Substitutions in a minibinder against a CdiI immunity domain protein

The target is a CdiI immunity protein domain-containing protein from Bacteroidota, and the sequence used here may be a single domain of it.

Target sequence: MNFESEFPQLTQFFGAYFPDADFENLTDKEVVSNYIADCNKSEASKKILKIVKEKELPALINNVEVHWEYVRDEANRYFENSQDALKWLNMIKKELEK

Starting design, a minibinder of 71 residues: MSKVAKWLEENAPLVLDEKTPDEEIAEKIFEIPGLSSEEIVEELREALKEFADIFPPGRIRKLIVLARKRQ

This is the structural model for those sequences.
Amino acid sequence: MNFESEFPQLTQFFGAYFPDADFENLTDKEVVSNYIADCNKSEASKKILKIVKEKELPALINNVEVHWEYVRDEANRYFENSQDALKWLNMIKKELEK
Amino acid sequence: MSKVAKWLEENAPLVLDEKTPDEEIAEKIFEIPGLSSEEIVEELREALKEFADIFPPGRIRKLIVLARKRQ
Repeated sequence: MNFESEFPQLTQFFGAYFPDADFENLTDKEVVSNYIADCNKSEASKKILKIVKEKELPALINNVEVHWEYVRDEANRYFENSQDALKWLNMIKKELEK
Repeated sequence: MSKVAKWLEENAPLVLDEKTPDEEIAEKIFEIPGLSSEEIVEELREALKEFADIFPPGRIRKLIVLARKRQ
């Protein structure tokens, strides 16, 4: 089973929001803020945000060694190793908890 | 109304179906005559604001990513 099947909401978040950050002159923290704002626009997307916060992101963080290259490629980010990806995911977790 | 916005409205069932691949939707938008990749990006950015209550914003944002990759 591929990453998209295990992490459907994170796949959309990473692939839709992060690759364009440079074109939009946004920091990654600002990208997370935009995602939160978008998710708060409807009850359906609030449920999606809850799934990301409570299910998908914790599971990905616990398995970052398995998935870090897919995360790098999907978000178009520069990670040299799983520890780089873990730091990035923890930043996202902290921003989502605000 | 922009050409992309009209297309999205006319094809709403396709755009709203979560099982439709983002790439399939993007490919169809790229076939709209008379639009450069840059114009498609700008019209999608406008559609993001205009249709925030109708289409998932993440889907529209992914279409922008795909349009910029096209050049």

The site on the target is mostly helical. Gln12, Gly15, Ala16 and Tyr17 lead into a loop carrying Pro19 and Asp20, followed by Phe23 and Glu24. Other helical stretches contribute Asp38, Cys39, Lys41, Ser45, Ile48 and Glu74, so the surface mixes nonpolar patches with several acidic groups. Every structure and outcome described here is predicted, and none rests on a measurement.

In the starting design, binder helix 4 places Arg61, Lys62 and Val65 around target Ala16, and Arg68 against target Phe23. Its basic residues, together with Arg45 of helix 3, form salt bridges to the target's acids. In the loop between these helices, Pro57 meets target Asp38, and the Gly58 backbone hydrogen-bonds to target Gln12. Each variant is made from, and compared with, the best design so far, called the working design.

Variant 1. P13E with A52G scores above the starting design, and both substitutions are kept. Binder position 13, in helix 1, has no persistent target contact as either proline or glutamate. Ala52 in helix 3 grazes target Lys41, a contact that glycine gives up. Elsewhere, binder Asp22 gains a hydrogen bond to target Gln12, and binder Arg45 gains a salt bridge to Asp20 and packing against Glu24, while binder Arg68 loses its bridge to Glu24. The benefit may come from this indirect adjustment, but neither substitution can be credited alone.

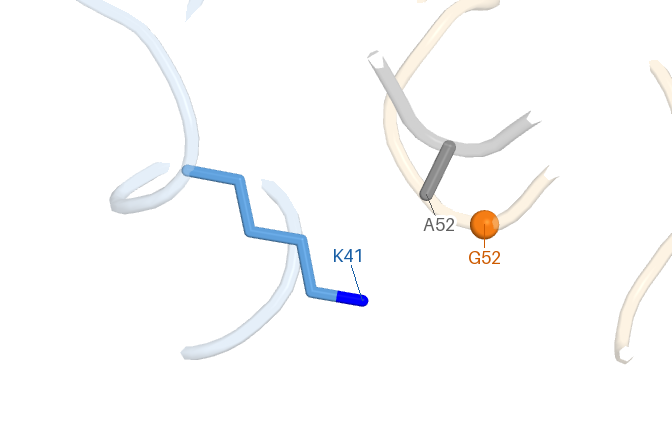
Binder substitution A52G near target Lys41, with the old side chain in gray, the new one in orange and target residues in blue. In every panel, a dashed line is a polar contact in that particular model; the text goes by what most predictions agree on, which may be fewer bonds.

Variant 2. With R45K and V65N, predicted binding is much weaker, and the working design is unchanged. Binder Arg45 had paired with target Asp20 and Glu24, and Val65 had rested against Pro19 and Asp20. The variant cannot be placed reliably on the target. Lysine keeps the charge but lacks the broad guanidinium group that can span neighboring acids, and asparagine puts a polar amide at a largely nonpolar contact. Either could be responsible.

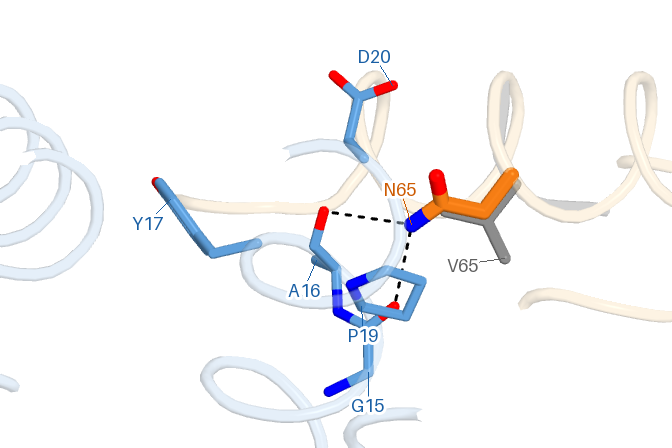
V65N with target Gly15, Ala16, Tyr17, Pro19 and Asp20.

Variant 3. E18Y with D22L is computed to be strongly unfavorable and is not retained. In the working design, loop residue Glu18 only brushes target Ile48, while Asp22 in helix 2 hydrogen-bonds to target Gln12. A leucine side chain cannot make that bond. The variant has no dependable bound arrangement, and this pair leaves the effect of the tyrosine unresolved.

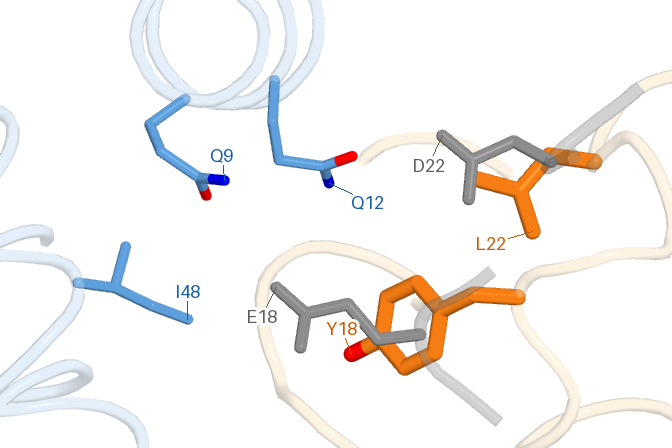
E18Y and D22L with target Gln9, Gln12 and Ile48.

Variant 4. D22E with I64M scores far below the working design. Binder Glu22 preserves the hydrogen bond to target Gln12, and Met64 in helix 4 stays peripheral, grazing target Glu24 as well as Asp20. Binder Arg68 regains its bridge to Glu24, but Arg45 loses its Asp20 bridge and Glu24 packing, and Pro57 loses contact with target Cys39. The longer side chains may disturb the fit elsewhere, although these contacts do not clearly explain so large a loss.

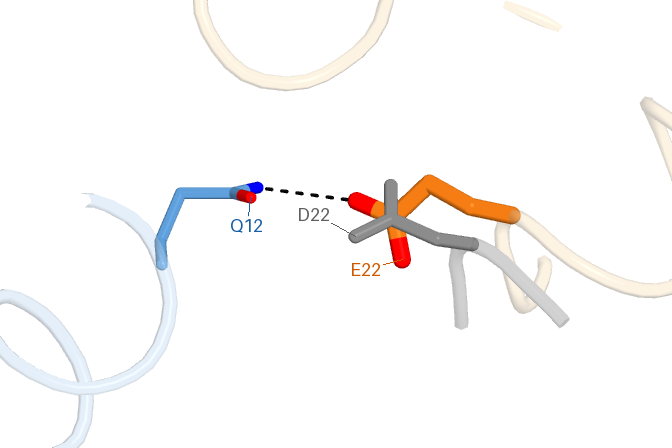
D22E beside target Gln12.

Variant 5. Combining R61Y and R68L makes predicted affinity much lower. Binder Arg61 had lain against target Ala16 and Tyr17, hydrogen-bonded to Tyr17 and formed a salt bridge with Asp38, while Arg68 had leaned on target Phe23. No convincing complex is found for the variant. Tyrosine and leucine offer packing surface but no positive charge, which probably suits this acidic site poorly. Their separate costs are unknown.

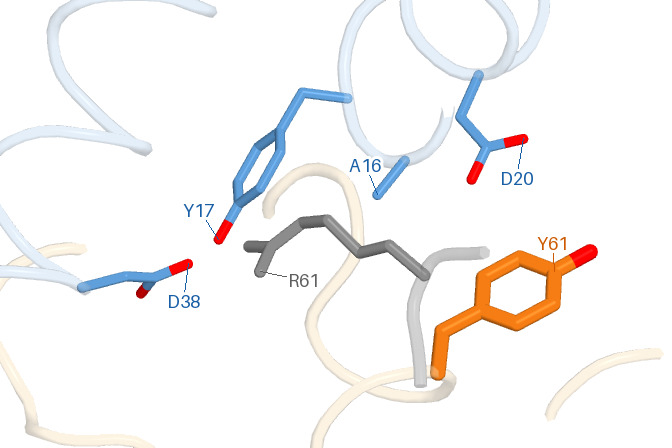
R61Y with target Ala16, Tyr17, Asp20 and Asp38.

Variant 6. D22L alone scores far below the working design. The binder again has no well-defined position, so this substitution is sufficient for a loss like that of variant 3. Removal of the hydrogen bond to target Gln12 is a plausible contributor. Variant 4 keeps that bond and still fares poorly, however, so preserving it is no guarantee, and the short reach of aspartate may also matter.

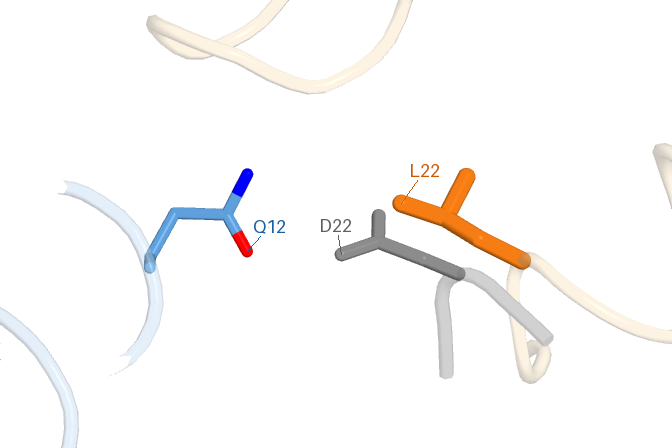
D22L beside target Gln12.

Variant 7. With K62H, the modelled interface deteriorates sharply. Binder Lys62 had contacted target Ala16 while forming a salt bridge with Glu74, and the histidine variant yields no reliable docking. Histidine is shorter and mostly uncharged at neutral pH, so it probably cannot reproduce that pairing. As the only substitution, it identifies position 62 as sensitive.

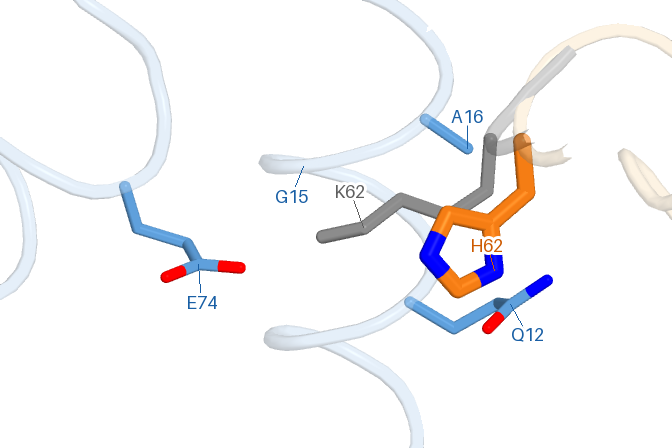
K62H with target Gln12, Gly15, Ala16 and Glu74.

Variant 8. With D17N and I54L, predicted binding is much stronger, and both enter the working design. Neither binder position 17, in a loop, nor position 54, in helix 3, holds a lasting target contact before or after. The only contact changes are that binder Arg45 loses its bridge to target Asp20 and its packing against Glu24, which does not explain the gain. An effect on the binder's own packing or local conformation is possible, from either substitution or both.

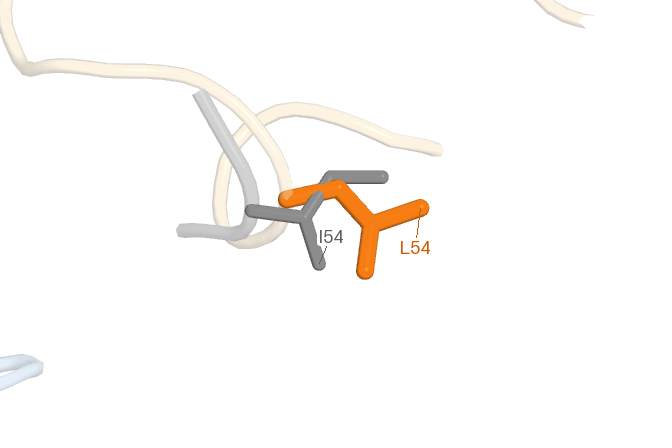
I54L in the binder, with no target residue near enough to be drawn.

Variant 9. The pair G58M and K62T is computed to be highly unfavorable. The backbone of binder Gly58 had hydrogen-bonded to target Gln12 and Tyr17, and the variant's placement is now uncertain. A methionine side chain may crowd this close approach or alter the loop's shape. Threonine also removes the charge that binder Lys62 presents to target Glu74, so the loss cannot be assigned to position 58 alone.

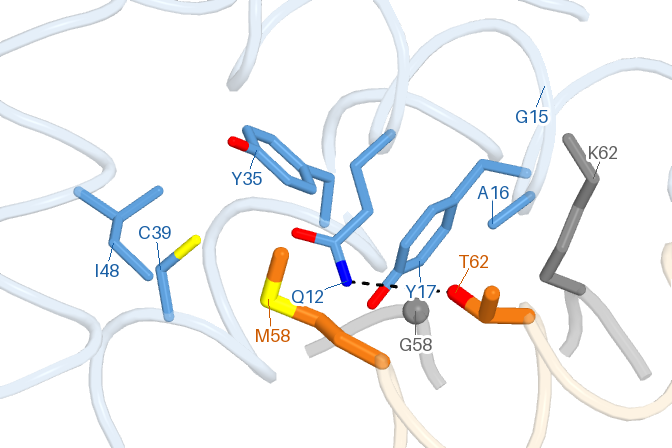
G58M and K62T with nearby target residues, including Gln12, Ala16, Tyr17 and Cys39.

Variant 10. Predicted affinity is higher with L16K, which is carried forward. Binder position 16 lies in helix 1 and makes no sustained contact with the target as leucine or lysine. The gain belongs to this substitution, but no direct interaction accounts for it. Lysine may suit the local surroundings better, or its charge may complement the acidic site from a distance.

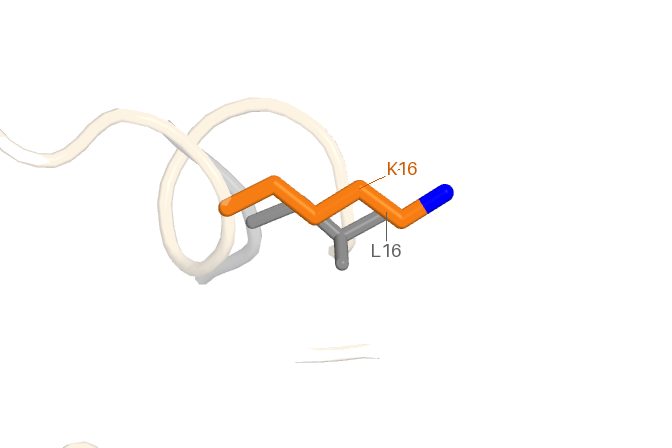
L16K in the binder, with no target residue close enough to appear.

Variant 11. P57L with K62I scores far below the working design. Binder Leu57 keeps the proline's contacts with target Cys39, Ser45 and Ile48, extends to Tyr35 and Asp38, and adds a backbone hydrogen bond to Gln12. Binder Arg45 also gains packing against Glu24. However, binder Gly58 loses its backbone bonds to Gln12 and Tyr17, Arg68 no longer rests on Asp20, and Ile62 touches Ala16 without bridging to Glu74. The added nonpolar contact apparently does not compensate for the lost polar interactions.

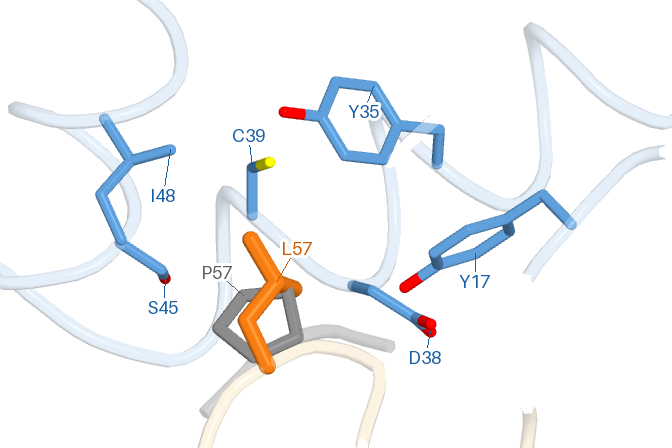
P57L with target Tyr17, Tyr35, Asp38, Cys39, Ser45 and Ile48.

Variant 12. K62M on its own gives much weaker predicted binding. No trustworthy bound structure emerges. Methionine resembles lysine in being long and unbranched and could in principle still cover target Ala16, but it has no charge to offer Glu74. Together with the histidine, threonine and isoleucine variants, this suggests that binder position 62 needs a positive charge as well as reach.

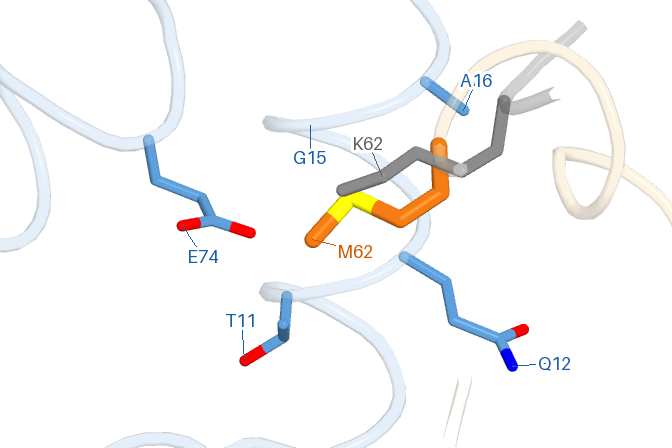
K62M with target Thr11, Gln12, Gly15, Ala16 and Glu74.

Variant 13. When P57T is combined with V65R, the modelled interface deteriorates severely. Binder Pro57 had fitted against target Cys39, Ser45 and Ile48, and Val65 against Ala16 and Pro19. The variant has no clear binding mode. Threonine may loosen a loop that proline constrains, and arginine may be too large and polar for the valine's patch, but the two effects are not separated.

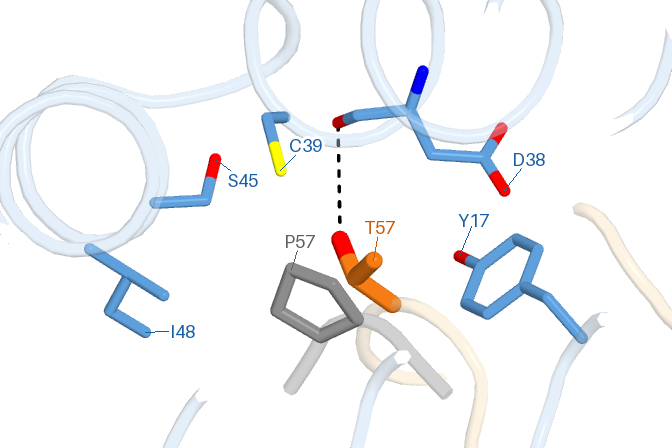
P57T with target Tyr17, Asp38, Cys39, Ser45 and Ile48.

Variant 14. For D22G with R45E, predicted affinity is far lower. In this working design, Asp22 only skims target Gln12, while Arg45 forms a salt bridge with target Glu24. The variant's own contacts cannot be assigned with confidence. Charge reversal at position 45 would be expected to repel Glu24, and glycine may destabilize binder helix 2.

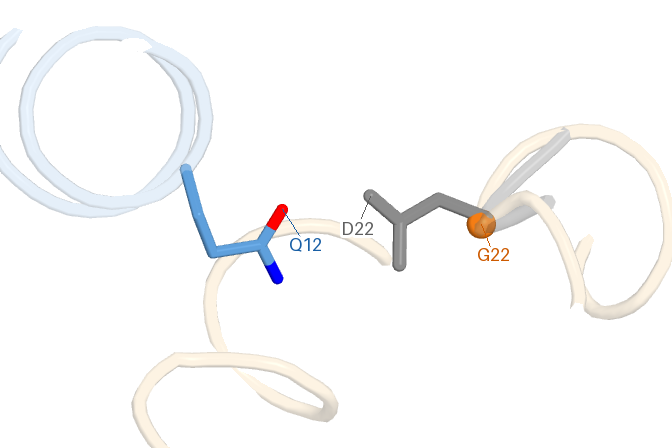
D22G near target Gln12, with the variant superimposed on the working design's pose.

Variant 15. D53A with V65N is computed to be strongly unfavorable. In binder helix 3, Ala53 still touches target Lys41 but loses the salt bridge that aspartate made with it. Asn65 trades the valine's packing against target Ala16 and Pro19 for hydrogen bonds to the backbone of Gly15 and Ala16, and binder Arg68 loses its packing against Asp20. The new bonds may not repay the cost of removing water from the amide. V65N also features in variant 2, but is isolated in neither case.

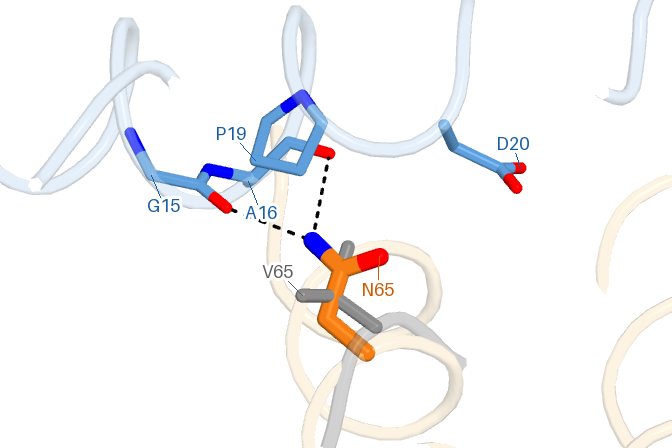
V65N with target Gly15, Ala16, Pro19 and Asp20.

Variant 16. K62F with V65W scores far below the working design. Binder Phe62 contacts target Ala16 and Tyr17 but cannot form the Glu74 salt bridge. Trp65 leaves target Pro19, lies over Gln12, Gly15 and Ala16, and hydrogen-bonds to Glu74. The whole binder shifts: its Arg45 switches from Glu24 to Asp20, its Arg45 and Lys49 meet Phe23, and its Pro57 leaves Cys39 and Ser45. The aromatic pair seems too bulky for the original arrangement.

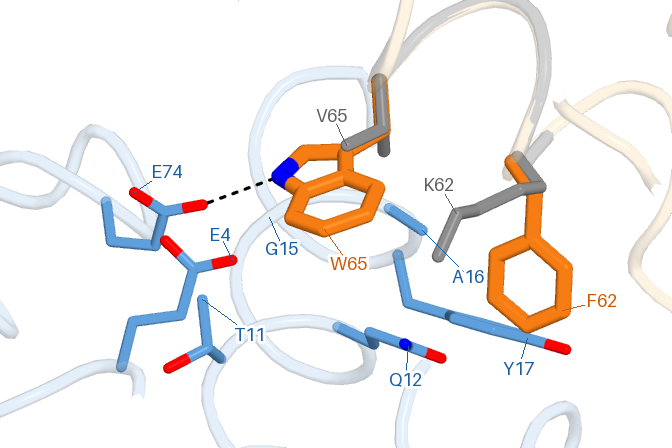
V65W and K62F with target residues including Gln12, Ala16, Tyr17 and Glu74, with the old binder superimposed on the new pose.

The best design overall is variant 10, which carries P13E, L16K, D17N, A52G and I54L. It scores far above the starting design, and its interface is predicted with confidence.

Final sequence: MSKVAKWLEENAELVKNEKTPDEEIAEKIFEIPGLSSEEIVEELREALKEFGDLFPPGRIRKLIVLARKRQ

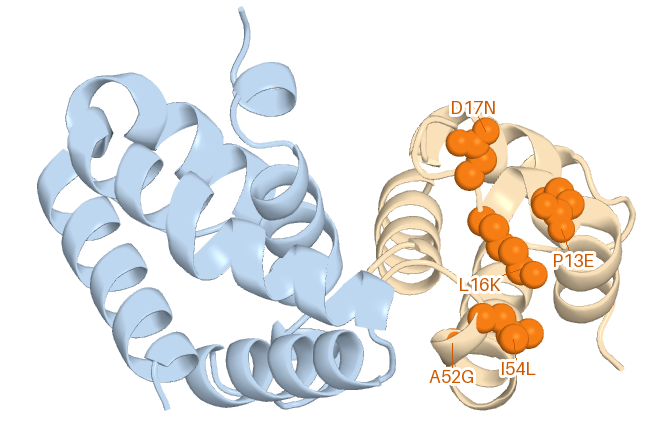
The final complex, with the target in pale blue, the binder in pale orange and the side chains that differ from the start as orange spheres.

The predictions favor a binder that surrounds the target's Ala16 patch with long, positively charged side chains. Binder Arg61 and Lys62 both cover Ala16 while pairing with target Asp38 and Glu74, respectively. Binder Arg68 rests on Phe23 and bridges to Asp20 and Glu24, and Arg45 also pairs with Glu24. The evidence is most direct for Lys62, where even a single uncharged replacement is costly. Aspartate is favored at binder position 22, near target Gln12, and, on less direct evidence, at position 53, opposite target Lys41.

Where the chains approach closely, the predictions favor compact binder residues: Pro57 against target Cys39, Ser45 and Ile48, Gly58 with its backbone bonded to Gln12 and Tyr17, and nonpolar Val65 against Ala16 and Pro19. These preferences are inferred from paired substitutions. The changes to avoid are neutralizing or reversing the interface charges, enlarging the loop residues, and making position 65 polar or bulky. All the computed gains come from positions with little or no target contact, in variants that leave the main interface residues in place.